Biochemist: How does an antibody grip a patch of helix and loop made mostly of charged and polar residues, which water already solvates well? The target is a bacterial BolA family transcriptional regulator.

Its sequence is: MYREPRGSVTRAGVNPEEMQKRIETAIPGASARVEGADRHFSAVVVAPAFEGRTRVEQHQMIYALFREEMASEEVHALALRTCTPAEREKETQNVAGHP

The starting antibody Fv, numbered sequentially along each chain, is: VH: DVQLQESGPSLVKPSQTLSLTCSVTGDSITNFGYSWIRKFPGNRLEYMGFVFANGDIQYNPSLKSRISITRDTSKNQYYLDLNSVTTEDTATYYCANLNGRYWGQGTLVTVSA VL: DIVLTQSPATLSVTPGNSVSLSCRASQSVGKDLHWYQQKSHESPRLLIKYADTLESGIPSRFSGSGSGTDFTLSINSVETEDFGMYFCQQDSTLPLTFGGGTKLEIK

Computed backbone of the complex, before any changes:
């Protein structure tokens, strides 16, 4: 809620917590975890909305949410890992099933 | 369940614009990405470009100065325009969804004087 | 652009024998490599996605392996309906690219 101003500007919506909120609001059923600072971020996003979509499509759905910030360089880099809930569950089961 | 069909002329003269339509049934083109792909004589496939579900477009840089992909969501169709064609553009043209599960039957376009 | 090099260009096989088709990428594509079959007078058909995941409805005699730059499509006990062209395709890096194809033909 409360935000500390820094030097010239820290814009609202350009920090991991606000980026996570934007992703989860815009992509139905999405669970996002965002890390980073200094215009360099990474995100892991799990969403049922990714079903039937290619990696390129899944990533574009997220990049489109930050088009202005990427153009202004407030987001210089955004590394993405995306998967469906089924892919996440299968990944966990495979690890557990191979001692 | 999802079906794609290409339509357009089978013969185009050099320097003209090749225009194709892909008609999609069984799902809305706003739900997934859709692409244009062509197969040259000699069996080489080239990915020409695609439109994302939100309408954003990506083109193969090799075609960027000559290609246009557009869509009409009310007709559930998307389109290819390729300008300034030469005989080297003779190919079978396919529309497909981006994940490659559904393809049209393909349409042969010959570029000849 | 990522160049996908398929070898051999043509593979002649007697039905019942097993074959392997190679696809090599000019730089790493991770596991973002897919395999298509195209029989005469048909549209391409997705066989294998993400290097090793069999597409629904594809016979289990097809399998894929590899990651990074070296990939293999294997066909156990080739059947007569398997003859045709085989293409690899990457979607790791734009533009999306296809390999040059391998023609599988009857010996």
């Amino acid at each position: 809620m409360y935000r500390e101003p820094r030097g010239s500007v820290t814009r609202a919506g350009v920090n991991p917590e606000e980026m996570q909120k934007r992703i989860e609001t815009a992509i139905p059923g999405a669970s996002a975890r965002v890390e980073g600072a200094d215009r360099h971020f990474s995100a892991v996003v799990v969403a049922p909305a990714f079903e039937g979509r290619t990696r390129v499509e899944q990533h574009q759905m997220i990049y489109a949410l930050f088009r202005e910030e990427m153009a202004s360089e407030e987001v210089h880099a955004l590394a993405l890992r995306t998967c469906t809930p089924a892919e996440r569950e299968k990944e966990t089961q495979n690890v557990a099933g191979h001692p | 369940d999802v079906q794609l069909q290409e339509s357009g002329p089978s013969l185009v003269k050099p320097s003209q614009t090749l225009s194709l339509t892909c008609s999609v049934t069984g799902d809305s083109i706003t739900n997934f990405g859709y692409s244009w792909i062509r197969k040259f004589p000699g069996n080489r496939l080239e990915y020409m470009g695609f439109v994302f579900a939100n309408g954003d477009i990506q083109y193969n840089p090799s075609l960027k100065s000559r290609i246009s992909i557009t869509r009409d969501t009310s007709k559930n169709q998307y389109y290819l325009d390729l300008n300034s064609v030469t005989t080297e553009d003779t190919a079978t043209y396919y529309c497909a969804n981006l994940n490659g599960r559904y393809w049209g039957q393909g349409t042969l376009v010959t570029v000849s004087a | 652009d990522i160049v996908l090099t398929q070898s051999p260009a043509t593979l002649s096989v007697t039905p019942g024998n097993s074959v392997s088709l190679s696809c090599r990428a000019s730089q790493s594509v991770g596991k973002d490599l897919h395999w298509y079959q195209q029989k005469s007078h048909e549209s391409p058909r997705l066989l294998i996605k993400y290097a090793d995941t069999l597409e629904s409805g594809i016979p289990s005699r097809f399998s894929g392996s590899g990651s990074g730059t070296d990939f293999t499509l294997s066909i156990n006990s080739v059947e007569t309906e398997d003859f045709g062209m085989y293409f690899c395709q990457q979607d790791s890096t734009l533009p999306l690219t296809f390999g040059g194809g391998t023609k599988l033909e009857i010996k």

Structural biologist: It has to replace that water with partners of suitable shape and chemistry. Every structure and change in binding here is predicted rather than measured.

Biochemist: Take VH Asn31→Asp/Phe52→Tyr. The asparagine has a backbone hydrogen bond to target Arg53, and the phenylalanine rests against target Val56, Glu57 and Gln60. What happens?

Structural biologist: Predicted binding is weaker, so the starting design remains the current lead. No reliable bound arrangement emerges to show which swap is responsible.

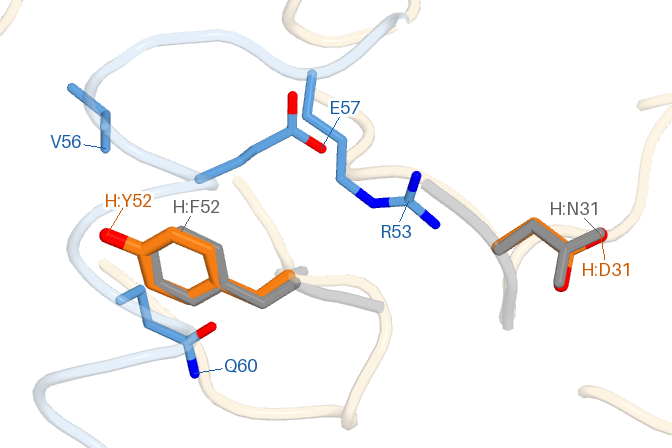
VH Asn31→Asp/Phe52→Tyr, with old side chains gray, new ones orange, and target Arg53, Val56, Glu57 and Gln60 blue. The close-ups each come from a single predicted structure, whose polar contacts are dashed; the text goes by what most predictions agree on, which may be fewer bonds.

Biochemist: And replacing that same ring alone, with VH Phe52→Thr?

Structural biologist: A large predicted loss, with no dependable complex. Threonine is probably too small to cover the valine and the neighbouring side-chain carbons.

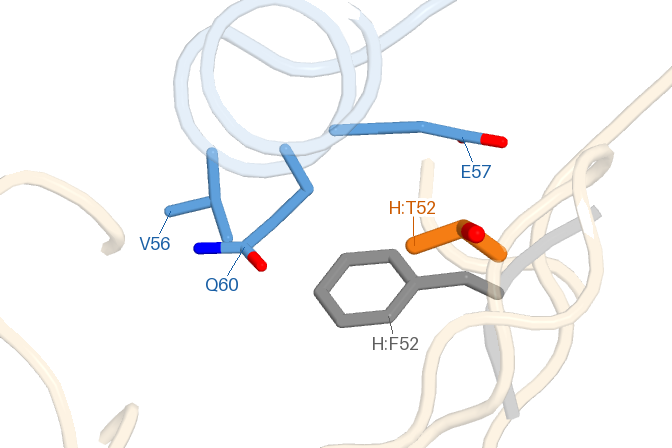
VH Phe52→Thr beside target Val56, Glu57 and Gln60.

Biochemist: What about VH Phe32→His/Gln58→Tyr/Asn99→Met? The phenylalanine lies against target Gly52 and Arg53, the glutamine has no steady partner, and the asparagine hydrogen-bonds to the target Gly52 backbone.

Structural biologist: This mutant far outperforms the start in silico and becomes the current lead. Methionine lies along target Gly52, Arg53 and Thr54, histidine only grazes the target, and tyrosine makes no lasting contact. VL Asp91 also gains contacts with target Thr54 and Arg55. The flexible methionine may seat the loop better, though no swap can be credited alone.

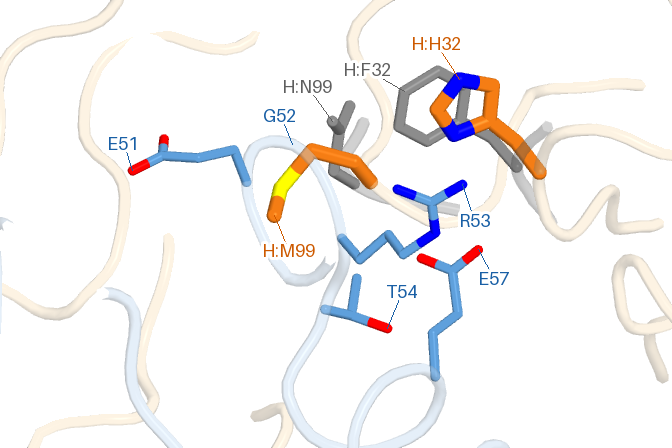
VH Phe32→His/Asn99→Met with target Gly52, Arg53, Thr54 and Glu57.

Biochemist: How does VH Phe52→Leu/Asn54→Gly fare? It changes the ring over target Val56 and an amide that hydrogen-bonds to target Gln60.

Structural biologist: Predicted binding is much weaker, and the antibody cannot be placed with confidence. Losing both ring and amide plausibly leaves that helix poorly held.

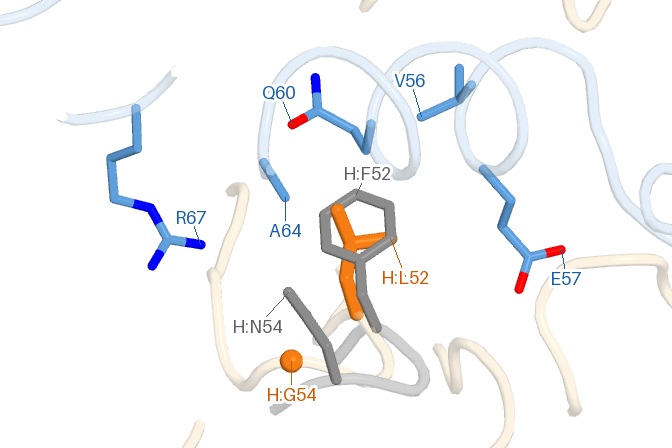
VH Phe52→Leu/Asn54→Gly near target Val56, Glu57 and Gln60.

Biochemist: And VH Asn31→Asp/Phe52→Ser/Leu98→Gln? The first two meet target Arg53 and the Val56 patch, while the leucine leans on target Glu57.

Structural biologist: It underperforms badly in silico, without a trustworthy complex. Two hydrophobic side chains turn polar, which probably costs packing.

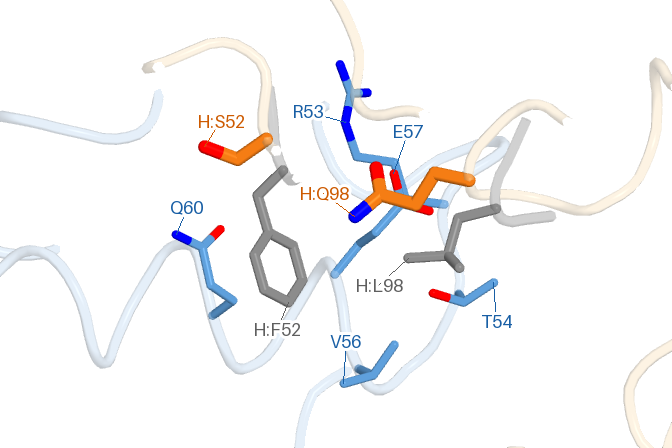
VH Phe52→Ser/Leu98→Gln overlaid on the earlier pose, with target Thr54, Val56, Glu57 and Gln60.

Biochemist: Consider VH Gly33→Leu/Asp56→Glu with VL Tyr50→Asp. The glycine has a backbone hydrogen bond to target Glu57, and the aspartate bonds to target Gln60 and Arg67. The tyrosine lies against target Arg55 and hydrogen-bonds to the backbone there and at Arg53.

Structural biologist: The predicted loss is large, and no convincing pose appears. Leucine may crowd the glycine's space, or aspartate may fall short of the tyrosine's reach, but the effects cannot be separated.

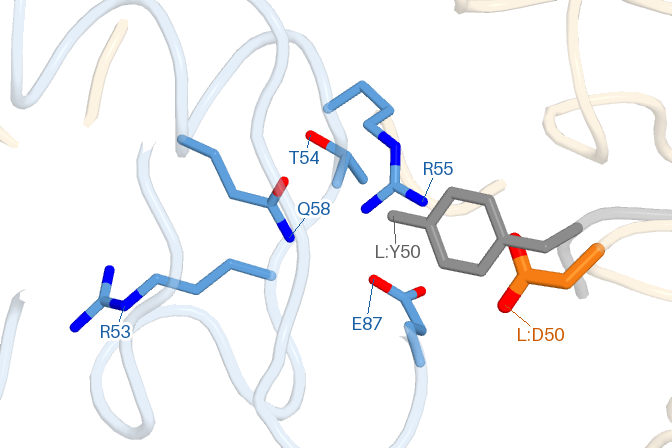
VL Tyr50→Asp with target Arg53, Thr54 and Arg55.

Biochemist: What does VL Leu33→Val do, at a position with no steady target contact?

Structural biologist: It brings a predicted gain and joins the current lead. Valine makes no steady contact either, so the contacts do not explain the result.

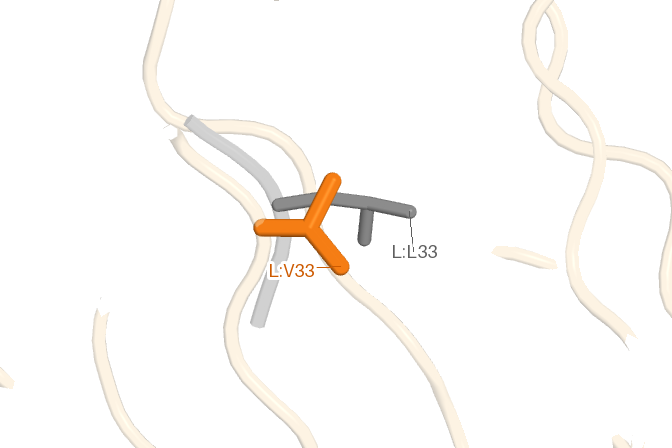
VL Leu33→Val, with no target residue close enough to draw.

Biochemist: Then VL Asp32→Glu/Asp52→Asn/Leu96→Val? The aspartates form salt bridges with target Arg55 and Lys90 respectively, and the leucine brushes target Val56.

Structural biologist: Predicted binding is far weaker. Glutamate keeps its salt bridge, but the other two positions lose contact. VL Tyr50 also loses its hydrogen bonds to the target backbone, and VH Leu98 leaves target Thr54, suggesting that the disturbance spreads.

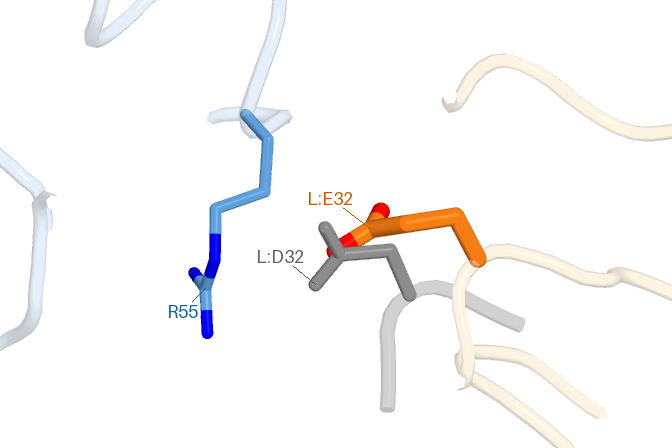
VL Asp32→Glu beside target Arg55.

Biochemist: What of VH Phe52→Leu/Asp56→Val with VL Asp91→Asn? The VH pair holds the target helix from Val56 to Arg67. VL Asp91 nestles against target Thr54 and Arg55 and hydrogen-bonds to the backbone of target Arg55 and Val56.

Structural biologist: A large predicted loss, with the binding mode unresolved. Removing a ring and two negative charges probably weakens several anchors together.

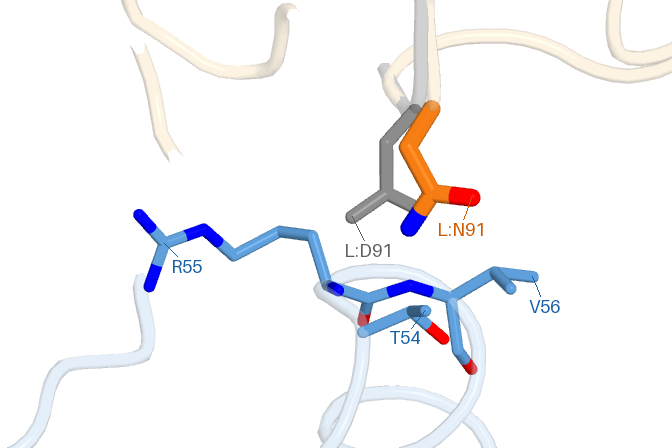
VL Asp91→Asn overlaid on the earlier pose, with target Thr54, Arg55 and Val56.

Biochemist: Suppose only that backbone-binding aspartate changes, as VL Asp91→Ser.

Structural biologist: The mutant falls far below the current lead in silico. Serine makes no steady contact, the pose shifts, and packing is lost between VH Leu98 and target Thr54 and between VL Asp32 and target Arg55. A carboxylate suits the exposed backbone NH groups at a helix's start, and the shorter, neutral serine likely cannot substitute.

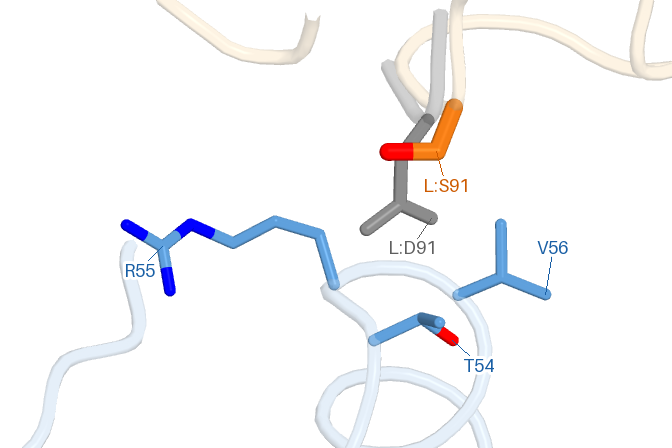
VL Asp91→Ser with target Thr54, Arg55 and Val56.

Biochemist: How about VH Asp56→Glu with VL Thr53→Ser? The aspartate hydrogen-bonds to target Gln60 and pairs with target Arg67, while the threonine skims target Lys90.

Structural biologist: Predicted binding is stronger, and both swaps enter the current lead. Glutamate keeps both interactions, and serine has no steady partner. Target Thr54 now rests against VL Tyr50 instead of VH Leu98. The longer acid may reach its partners more comfortably, though neither swap is isolated.

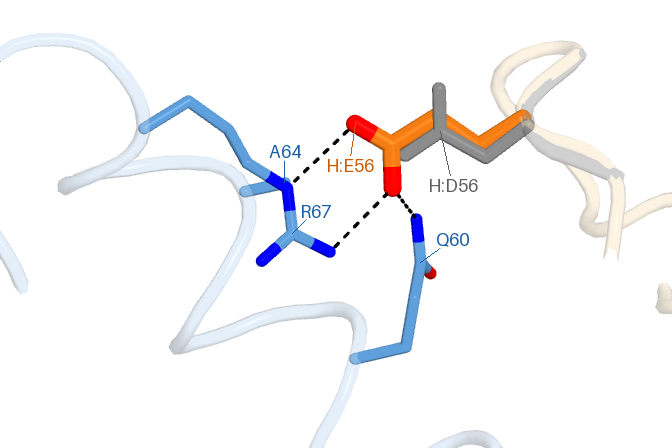
VH Asp56→Glu with target Gln60, Ala64 and Arg67.

Biochemist: And VH Phe52→Thr/Leu98→Tyr with VL Asp32→Tyr? Both VH residues touch target Glu57, and the aspartate pairs with target Arg55.

Structural biologist: It underperforms heavily in silico and yields no credible complex. Losing the ring and salt bridge could explain that, as could crowding by two tyrosines.

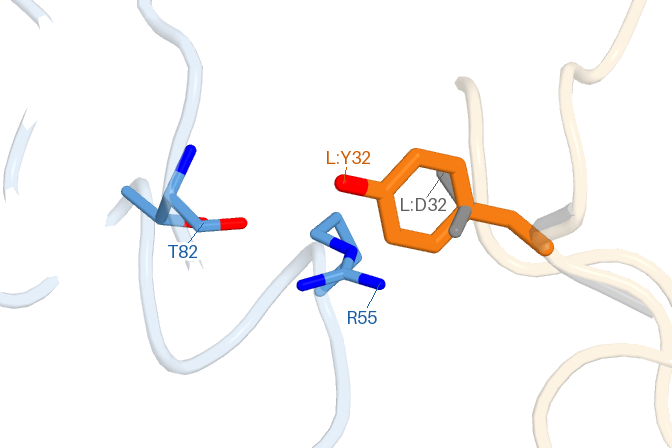
VL Asp32→Tyr overlaid on the earlier pose, with target Arg55 and Thr82.

Biochemist: What follows from VH Asn54→Gly with VL Leu94→Met? The asparagine hydrogen-bonds to target Gln60, and the leucine covers target Val56.

Structural biologist: A large predicted loss. Methionine still covers the valine, but glycine loses the bond. Added contacts, from VH Leu98 to target Thr54 and VL Tyr50 to target Gln58, do not compensate. The missing amide is a plausible cause, although methionine may contribute.

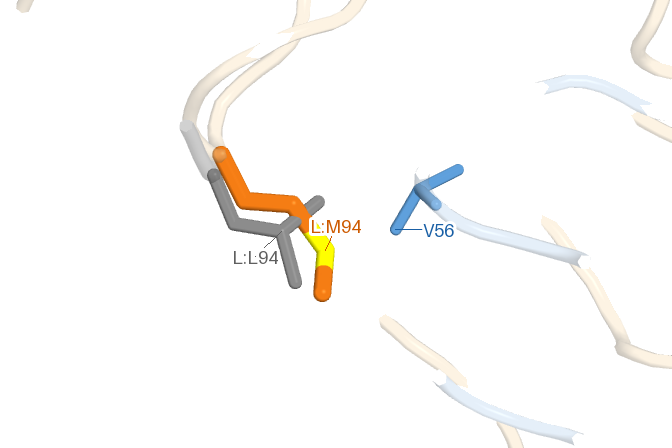
VL Leu94→Met beside target Val56.

Biochemist: Take VH Asn54→Ile with VL Asp32→Tyr/Leu94→Phe, replacing partners of target Gln60, Arg55 and Val56 respectively.

Structural biologist: Predicted binding is much weaker, and the antibody sits differently. Isoleucine meets target Ser42 and Ala79, tyrosine meets target Val14, and phenylalanine meets target Ala37, Asp38 and His40. These contacts probably reflect a lost fit at the original site.

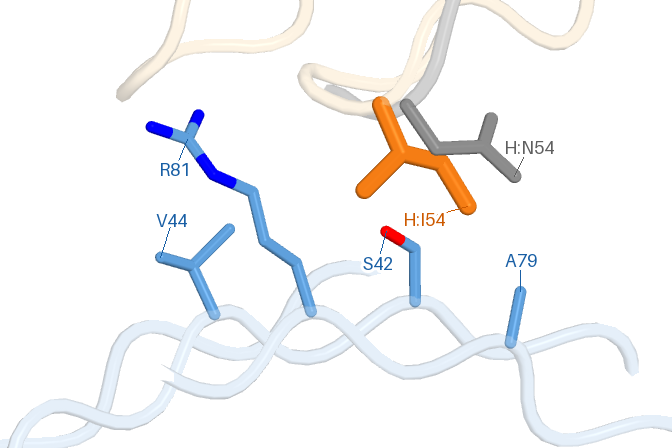
VH Asn54→Ile, with the earlier binder overlaid on the mutant's pose, near target Ser42, Val44, Ala79 and Arg81.

Biochemist: What about VH Asn31→Glu/Asn54→Asp/Glu56→Asp? The first bonds to target Arg53, the others to target Gln60, and the glutamate also pairs with target Arg67.

Structural biologist: That gives a predicted loss. Those bonds persist, and VH Asp54 adds a salt bridge to target Arg67. However, VH Phe52 slips off target Glu57 and VL Tyr50 off target Thr54. The extra charge may not repay the lost packing and the cost of shedding water.

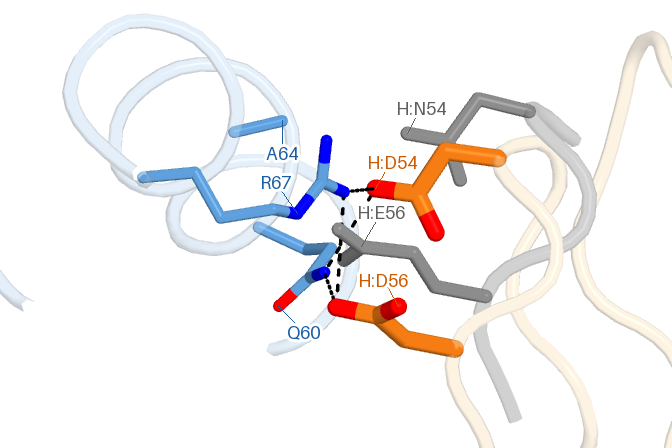
VH Asn54→Asp/Glu56→Asp with target Gln60, Ala64 and Arg67.

Biochemist: And VH Glu56→Gln/Leu98→His, changing the acid at target Arg67 and the leucine against target Glu57?

Structural biologist: The mutant greatly underperforms in silico. Glutamine hydrogen-bonds to target Gln60 and Arg67 but forms no salt bridge. Histidine bonds to target Thr54 and touches Val56 and Glu57 there, while VH Met99 loses target Arg53. Neutralising the acid or burying a polar ring may outweigh the new contacts.

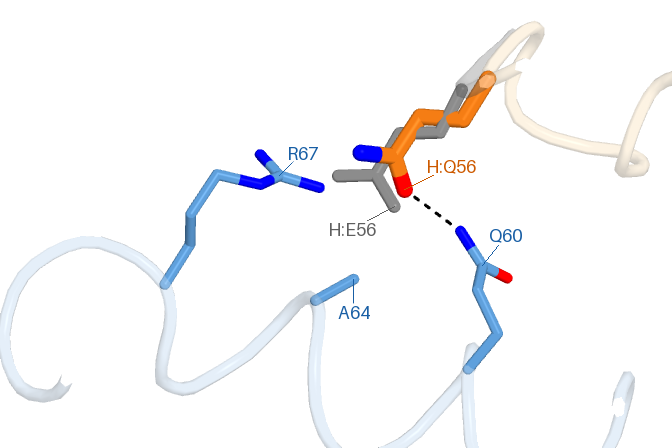
VH Glu56→Gln with target Gln60, Ala64 and Arg67.

Biochemist: How does VH Asn31→Tyr fare, given that residue's backbone hydrogen bond to target Arg53?

Structural biologist: Predicted binding is weaker. The bond survives, the ring finds no partner, and VL Tyr50 loses its packing against target Thr54. The local contacts offer no clear reason.

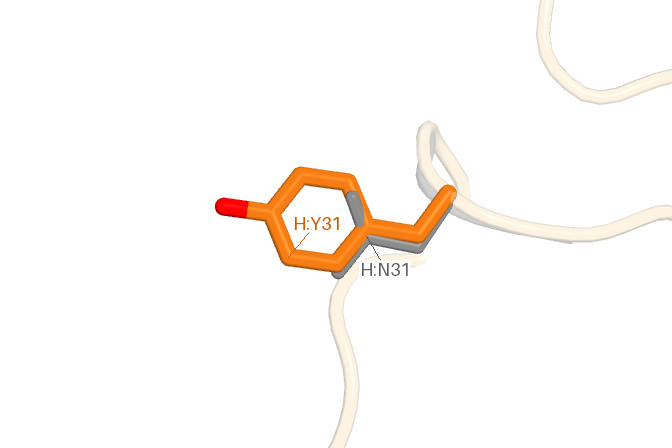
VH Asn31→Tyr, with no target residue close enough to draw.

Biochemist: And VH Glu56→Phe with VL Ser53→Thr? The glutamate bonds to target Gln60 and Arg67, and the serine has no steady contact.

Structural biologist: The predicted loss is large. Phenylalanine lies against the arginine but makes neither polar bond, and threonine just reaches target Lys90. Packing alone seems a poor replacement for the carboxylate, although two swaps are involved.

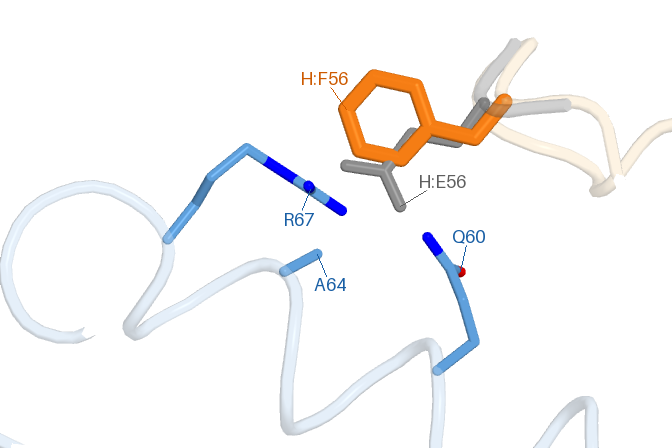
VH Glu56→Phe with target Gln60, Ala64 and Arg67.

Biochemist: Which design comes out best overall?

Structural biologist: The one carrying VH Phe32→His/Asp56→Glu/Gln58→Tyr/Asn99→Met and VL Leu33→Val/Thr53→Ser. Its predicted binding is far stronger than the start's, and its interface is modelled with confidence.

Its sequence is: VH: DVQLQESGPSLVKPSQTLSLTCSVTGDSITNHGYSWIRKFPGNRLEYMGFVFANGEIYYNPSLKSRISITRDTSKNQYYLDLNSVTTEDTATYYCANLMGRYWGQGTLVTVSA VL: DIVLTQSPATLSVTPGNSVSLSCRASQSVGKDVHWYQQKSHESPRLLIKYADSLESGIPSRFSGSGSGTDFTLSINSVETEDFGMYFCQQDSTLPLTFGGGTKLEIK

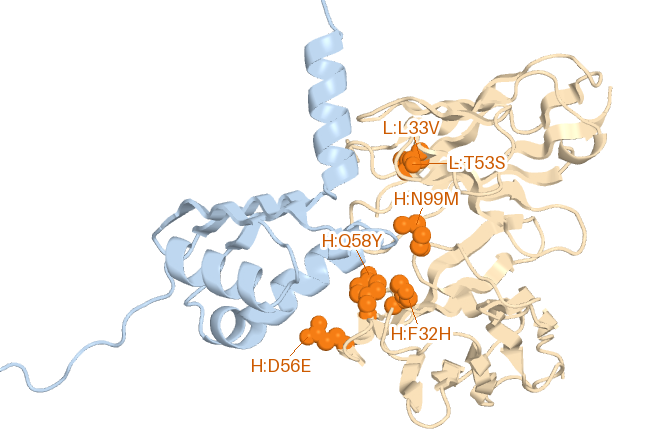
The whole final complex, with the target pale blue, the binder pale orange and side chains that differ from the start as orange spheres.

Biochemist: So what does this target want from a binder?

Structural biologist: The predictions favor well-placed acids: VL Asp91 at the backbone of target Arg55 and Val56, VL Asp32 at target Arg55, VL Asp52 at target Lys90, and VH Glu56 at target Gln60 and Arg67. They favor hydrophobic cover for target Val56 and Glu57 from VH Phe52, VH Leu98 and VL Leu94, with VH Met99 and VL Tyr50 along the target loop. The VH Asn54 amide and backbone bonds from VH Asn31 and Gly33 complete the modelled grip.

Single swaps argue most directly against shrinking VH Phe52 or VL Asp91 to small polar residues. Combined swaps suggest keeping the salt bridges and avoiding extra bulk or charge at positions that already fit, since more contacts need not mean stronger predicted binding.